# Mutations at the interface between a minibinder and a RatA family toxin

The target is a type II toxin-antitoxin system RatA family toxin from a Gammaproteobacteria bacterium.

Target sequence: MNVVRSALLPYSASDMYRVVADIESYPQFIKFCTGADIISRDGDITVAKVHIEYSKLNIQFTTRNQNFPGRLIKMEKVDGPFIVLQGEWRFDALTDSACKVSVEMNFDFDNNVANTVLGPVFKKTIAMQLQAFQNRAEQLYAGQGSEAENA

Starting minibinder sequence: QEEEEEEEDFEDEDDLFEALIEAFFRLRDSGMDNEDLMQLLAVVAAYKTGKANREEREFLRRFRRKHPEIVREMFRLVRMIQELEEEEDQ

All structures here are computed models, and every effect on binding is a prediction rather than a measurement.

## Helix 1 and its contacts with the target

The first candidate carries I21G in helix 1 of the binder, where the isoleucine rests against the target's Y54 and L57. What I21G is predicted to do to binding is weaken it greatly, leaving the starting design as the incumbent, the best design so far. The variant has no reliable modelled position on the target. Glycine probably both empties a hydrophobic contact and loosens the helix.

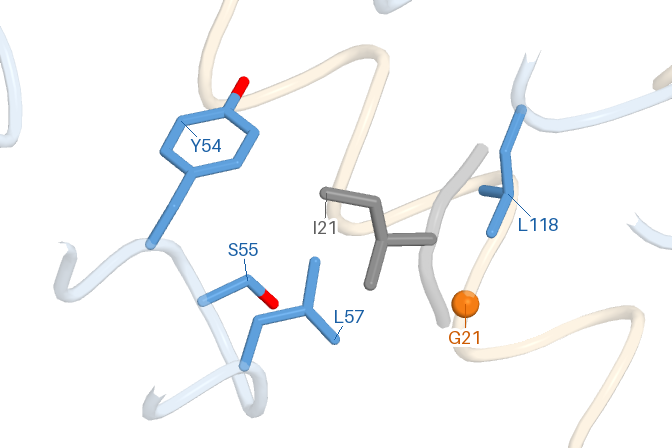
I21G laid onto the earlier design's pose near target Y54 and L57, with the old side chain gray, the new one orange and the target's residues blue, as in all close-ups. Throughout, dashed lines are the polar contacts of just the one model drawn; only those that persist from model to model count as bonds in the text.

F24W alters a binder ring that lies against V113, A114, V117 and L118 of a target helix. Its computed outcome is a less stable complex. The binder shifts, W24 only grazes the target's F82, and binder D14 loses its backbone hydrogen bond to target Y54. The larger indole seems not to fit where the phenyl ring does.

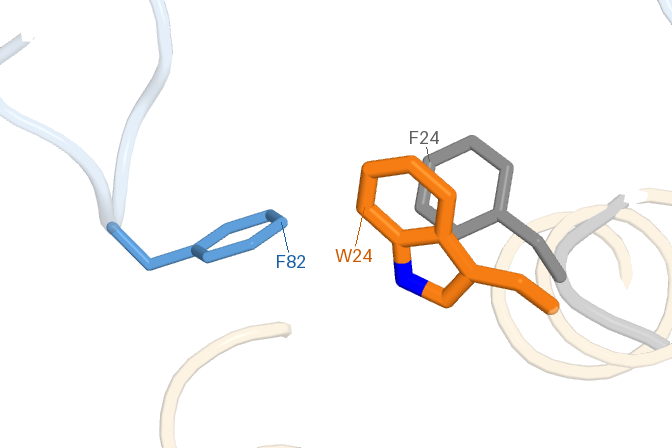
F24W near target F82, with the old binder laid onto the new pose.

The next candidate combines D14E with L84F. Binder D14 forms a salt bridge with target K31 and a backbone hydrogen bond to Y54, while L84, in helix 4, meets the target's P120, V121 and K124. The variant's predicted affinity sinks below the incumbent's. Both new residues keep the old partners, and E14 also reaches target F32, so the contacts neither explain the decline nor assign it to one mutation.

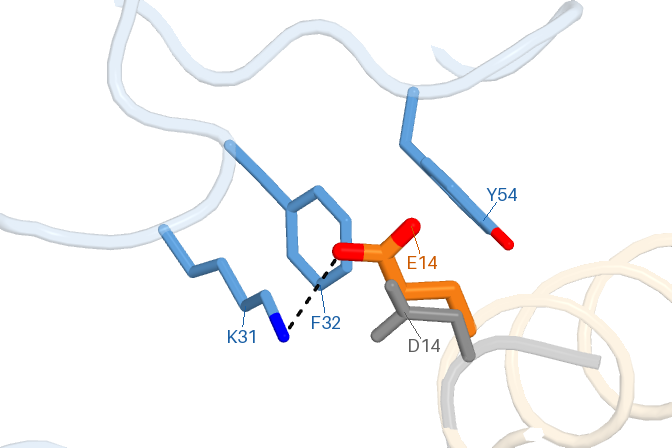
D14E with target K31, F32 and Y54.

L20A shortens a helix 1 leucine that touches the target's V121. Against the target, this variant is predicted to perform far worse than the incumbent, and no dependable binding arrangement emerges. Alanine suits helices, so the likelier cause is lost hydrophobic bulk, whether against V121 or within the binder itself.

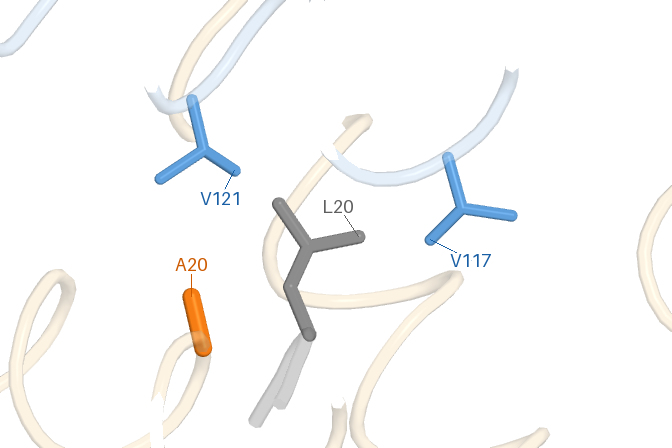
L20A with target V117 and V121.

## Between the target's loops and its helical face

Binder E22, in helix 1, only brushes S55 in a target loop. In the E22D variant, the binder's predicted hold on the target is stronger, and this candidate becomes the incumbent. D22 lightly touches target S55 and K56. Elsewhere, binder L37 gains contact with target V113, while D14 loses its close packing against K31. A shorter acid may sit more comfortably beside the loop, but such faint contacts do not establish the reason.

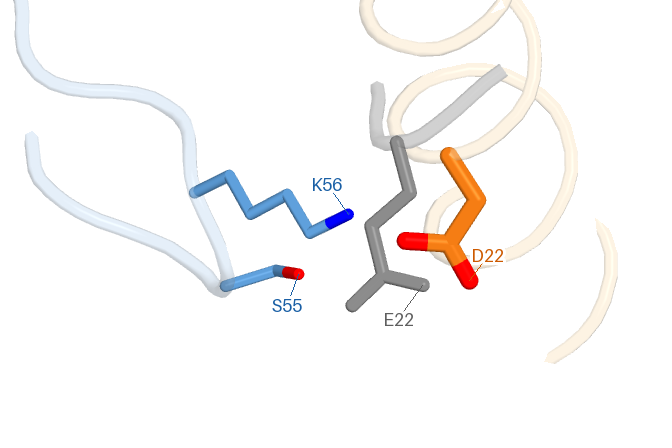
E22D with target S55 and K56.

F24I replaces the binder's ring over target V113, A114, V117 and L118 with a branched aliphatic group. What this does to modelled binding is weaken it severely, and the binder cannot be placed with confidence. Since tryptophan also fares poorly here, hydrophobicity alone appears insufficient, and size and shape probably matter too.

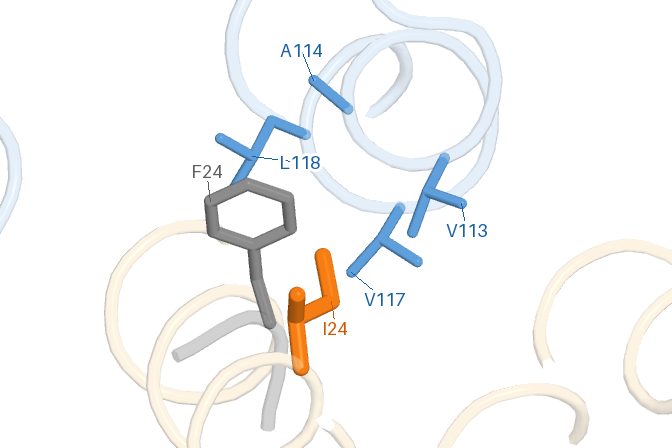
F24I laid onto the earlier design's pose, with target V113, A114, V117 and L118.

F25Y and E85R come together. In the incumbent, binder F25 lies against target K56 and L57, and E85, in helix 4, against P120. The predicted outcome is a destabilized complex. Y25 keeps its partners, whereas R85 only skims target T116 and P120. Binder E18 gains contact with target Y54, and D22 a hydrogen bond to S55, without offsetting the loss. The added hydroxyl or a positive charge near a lysine-bearing target helix could be responsible, but the two are not separated.

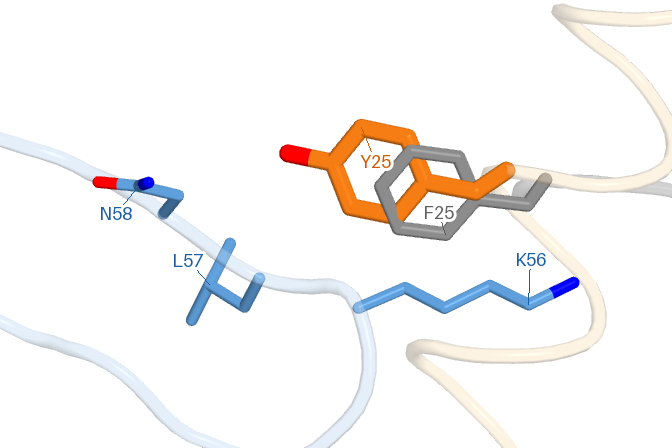
F25Y with target K56, L57 and N58.

F17M changes a helix 1 residue that, in the incumbent, spans the target's K31 and F32 on one side and V121, K124 and M128 on the other. The variant's computed affinity rises above the incumbent's, so M17 is carried forward alongside D22. Methionine keeps all these partners. Binder D14 again nestles against target K31, and E18 gains a salt bridge to K31 and contact with F32. A flexible hydrophobic chain may fill this space while letting its neighbours settle closer.

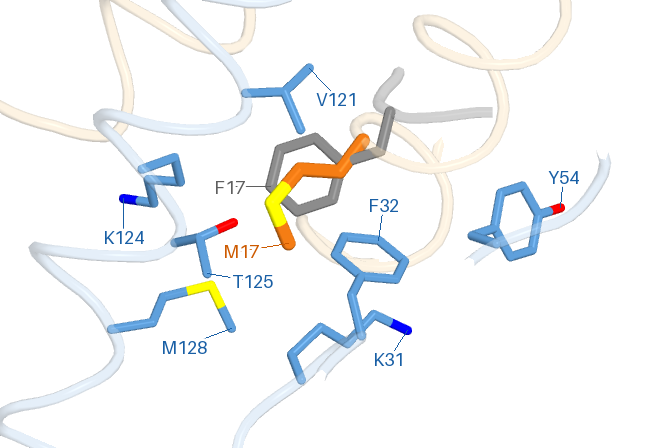
F17M among target K31, F32, V121, K124 and M128.

## Helices 2 and 4 alongside helix 1

The following candidate joins F25K to L41H. Binder F25 covers target K56 and L57, and L41, in helix 2, touches T116. Against the target, the variant is expected to perform worse than the incumbent. H41 still meets T116, but K25 retains only K56. The salt bridges from binder E18 to target K31 and from binder D29 to K56 disappear, as does the contact of binder I21 with F32. Uncovering L57 and setting lysine beside lysine are plausible costs, although the histidine may contribute.

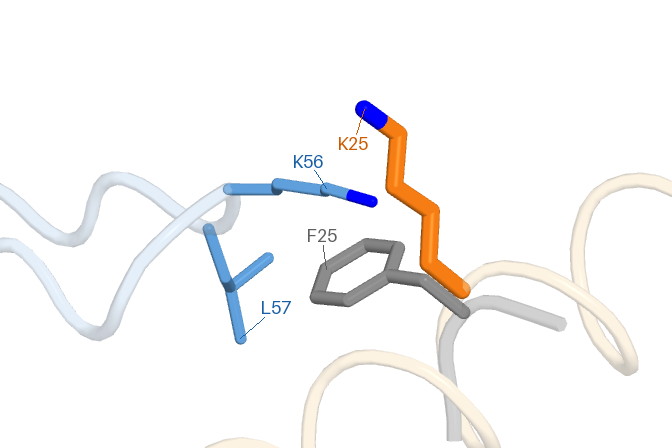
F25K with target K56 and L57.

L84F now appears alone, at the binder leucine facing target P120, V121 and K124. In this variant, the modelled hold on the target is weaker. F84 keeps those partners, but binder M17 loses target K124, and K31 loses both its packing with binder D14 and its salt bridge with E18. The bulkier ring may nudge helix 1 out of place. It could also explain the earlier decline with D14E, whose own effect remains unknown.

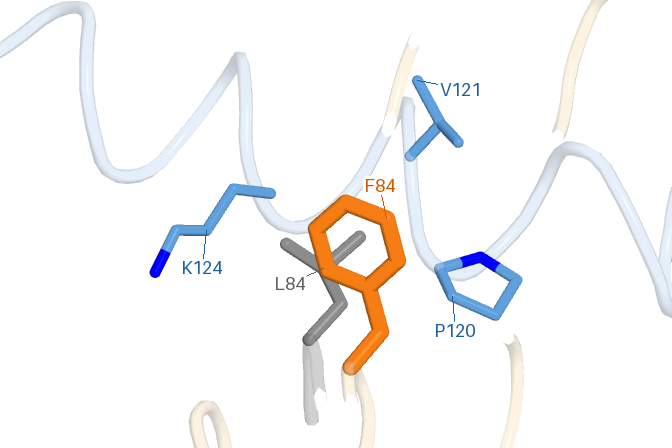
L84F with target P120, V121 and K124.

M17Q is paired with the reversion D22E. Binder M17 reaches target K31, F32, V121, K124 and M128, and D22 hydrogen-bonds to Y54 in the incumbent. What the pair is predicted to do to binding is weaken it greatly. Q17 has only glancing contact with target Y54, K124, T125 and M128, and E22 bonds to S55 instead of Y54. Binder I21 loses target F32 and L57, and F25 loses K56. A polar amide probably suits this largely hydrophobic site poorly, but the reversion also undoes an earlier gain, so neither mutation takes the whole blame.

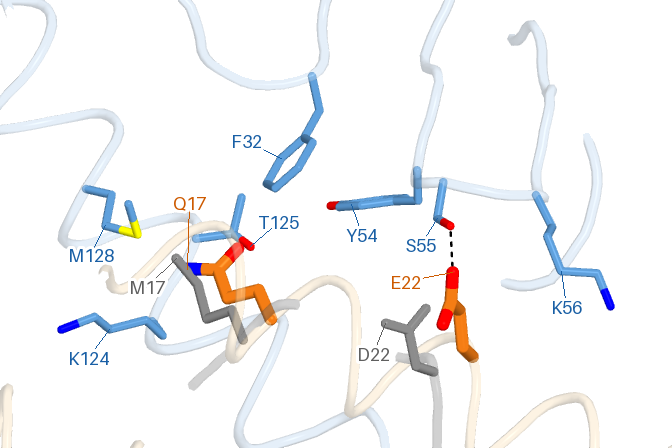
M17Q and D22E with target F32, Y54, S55, K124, T125 and M128.

Another candidate combines M38Y with E88L. Binder M38, in helix 2, touches target N112, V113 and T116, while E88, in helix 4, forms a salt bridge with K123. The computed outcome is a more stable complex, and both mutations pass into the new incumbent. Y38 keeps N112 and V113. L88 lies along target K123 and K124 and makes a backbone hydrogen bond to R5. Binder N34 gains a hydrogen bond to target N112, though it and L37 lose V113. Leucine against the nonpolar stems of the lysines may repay the lost salt bridge, but neither mutation can be credited alone.

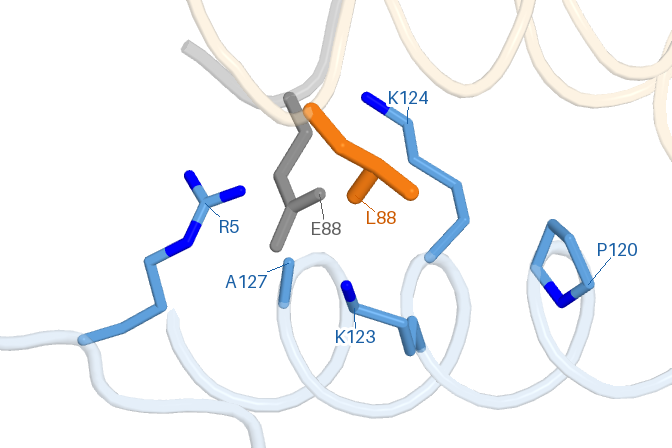
E88L with target R5, K123 and K124.

## The middle turns of helix 1

I21G recurs on this incumbent, where the binder's isoleucine touches target F32, Y54, L57 and V121. The variant's predicted affinity falls far below the incumbent's. Again no trustworthy placement is found, suggesting that the accumulated mutations cannot substitute for this side chain.

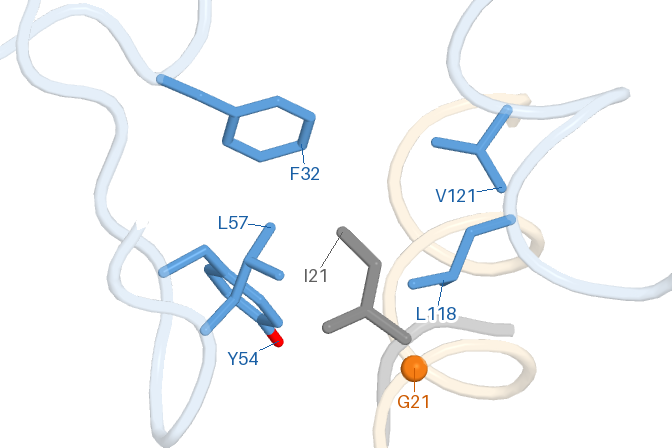
I21G laid onto the earlier design's pose, with target F32, Y54, L57 and V121.

F24M puts a flexible chain in place of the binder's ring against target V113, A114, V117 and L118. This variant is predicted to perform worse against the target than the incumbent. M24 keeps only V117 and L118. Binder E18 and I21 lose target F32, and E18 its salt bridge with K31, despite new contacts from binder D14, N34 and L88 to target Y54, N111 and P120, respectively. Together with tryptophan and isoleucine, this suggests that the patch matches the flat outline of a phenyl ring.

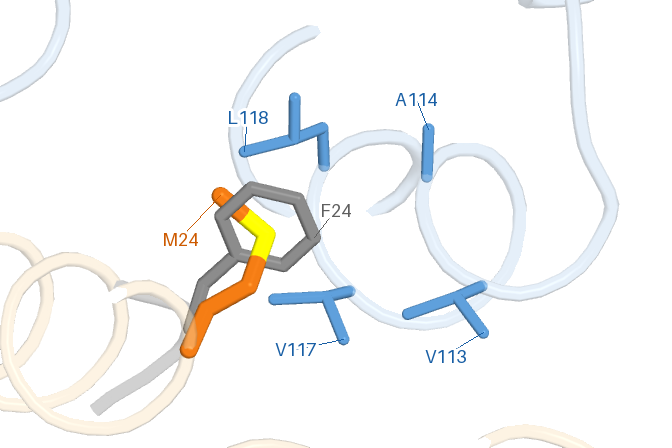
F24M with target V113, A114, V117 and L118.

I21A trims the binder side chain between target F32, Y54, L57 and V121 to a methyl group. In this variant, the expected hold on the target is much weaker. A21 reaches only L57. Binder M17 gains target Y54, but E18 loses that contact and its salt bridge with K31, and binder D29 loses its bridge with K56. Because helix-friendly alanine also suffers, missing bulk probably accounts for much of glycine's effect as well.

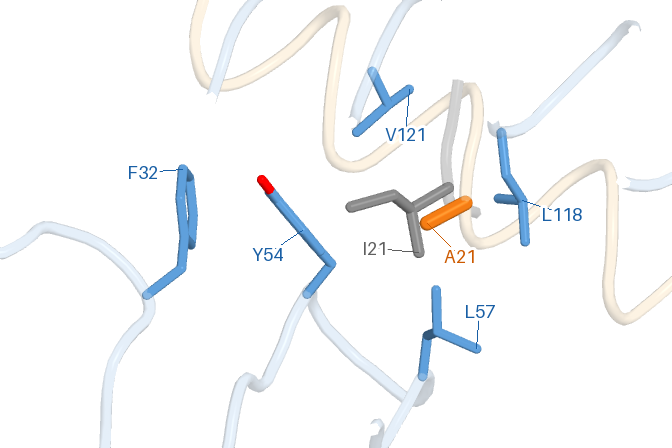
I21A with target F32, Y54, L57 and V121.

D22F replaces the binder aspartate that leans on and hydrogen-bonds to target Y54. What D22F does to predicted binding is weaken it drastically, and the model offers no credible docked arrangement. Phenylalanine cannot make that bond and may crowd the site, which fits the preference for aspartate over the longer glutamate.

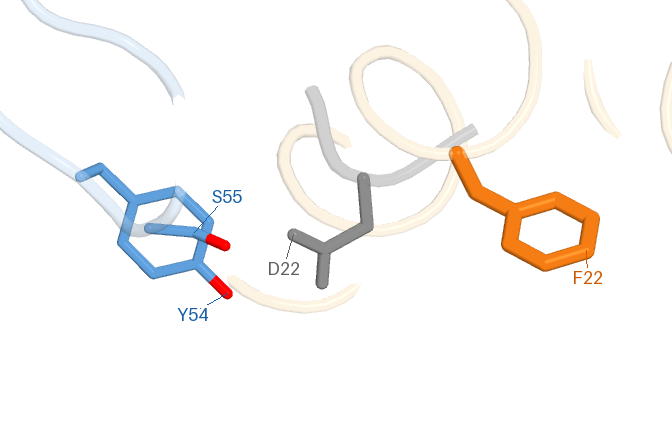
D22F laid onto the earlier design's pose, with target Y54 and S55.

## The interface as a whole

The best design carries F17M, E22D, M38Y and E88L. It is predicted to bind far better than the starting design, and its interface is modelled with confidence.

Final minibinder sequence: QEEEEEEEDFEDEDDLMEALIDAFFRLRDSGMDNEDLYQLLAVVAAYKTGKANREEREFLRRFRRKHPEIVREMFRLVRMIQELEEELDQ

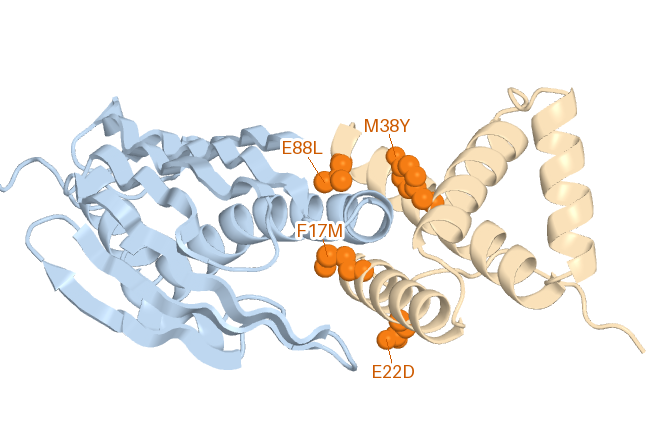
The whole final complex, with the target pale blue, the binder pale orange and the side chains that differ from the start as orange spheres.

The predictions favor a closely fitted hydrophobic stripe on the binder's helix 1. It consists of flexible methionine at 17 between target F32 and M128, leucine at 20 against V121, isoleucine at 21 among F32, Y54, L57 and V121, and phenylalanine at 24 over V113, A114, V117 and L118. Binder F25 extends the stripe to target L57, although its replacements appear only in pairs. On helix 4, leucine is favored over phenylalanine at 84. Binder Y38 and L88 help as a pair, while L77 and I81 cover target V117 but remain untested.

Around this core, the models favor a short acid at binder position 22, beside target Y54. They also place binder acids against target lysines, with E13 at K124, D14 and E18 at K31, and D29 at K56, although no candidate isolates those salt bridges. The predictions argue most strongly against shrinking positions 20 or 21, putting isoleucine at 24, or putting phenylalanine at 22. They also disfavor tryptophan or methionine at 24 and, less certainly, a polar residue at 17 or added positive charge near the target's lysines.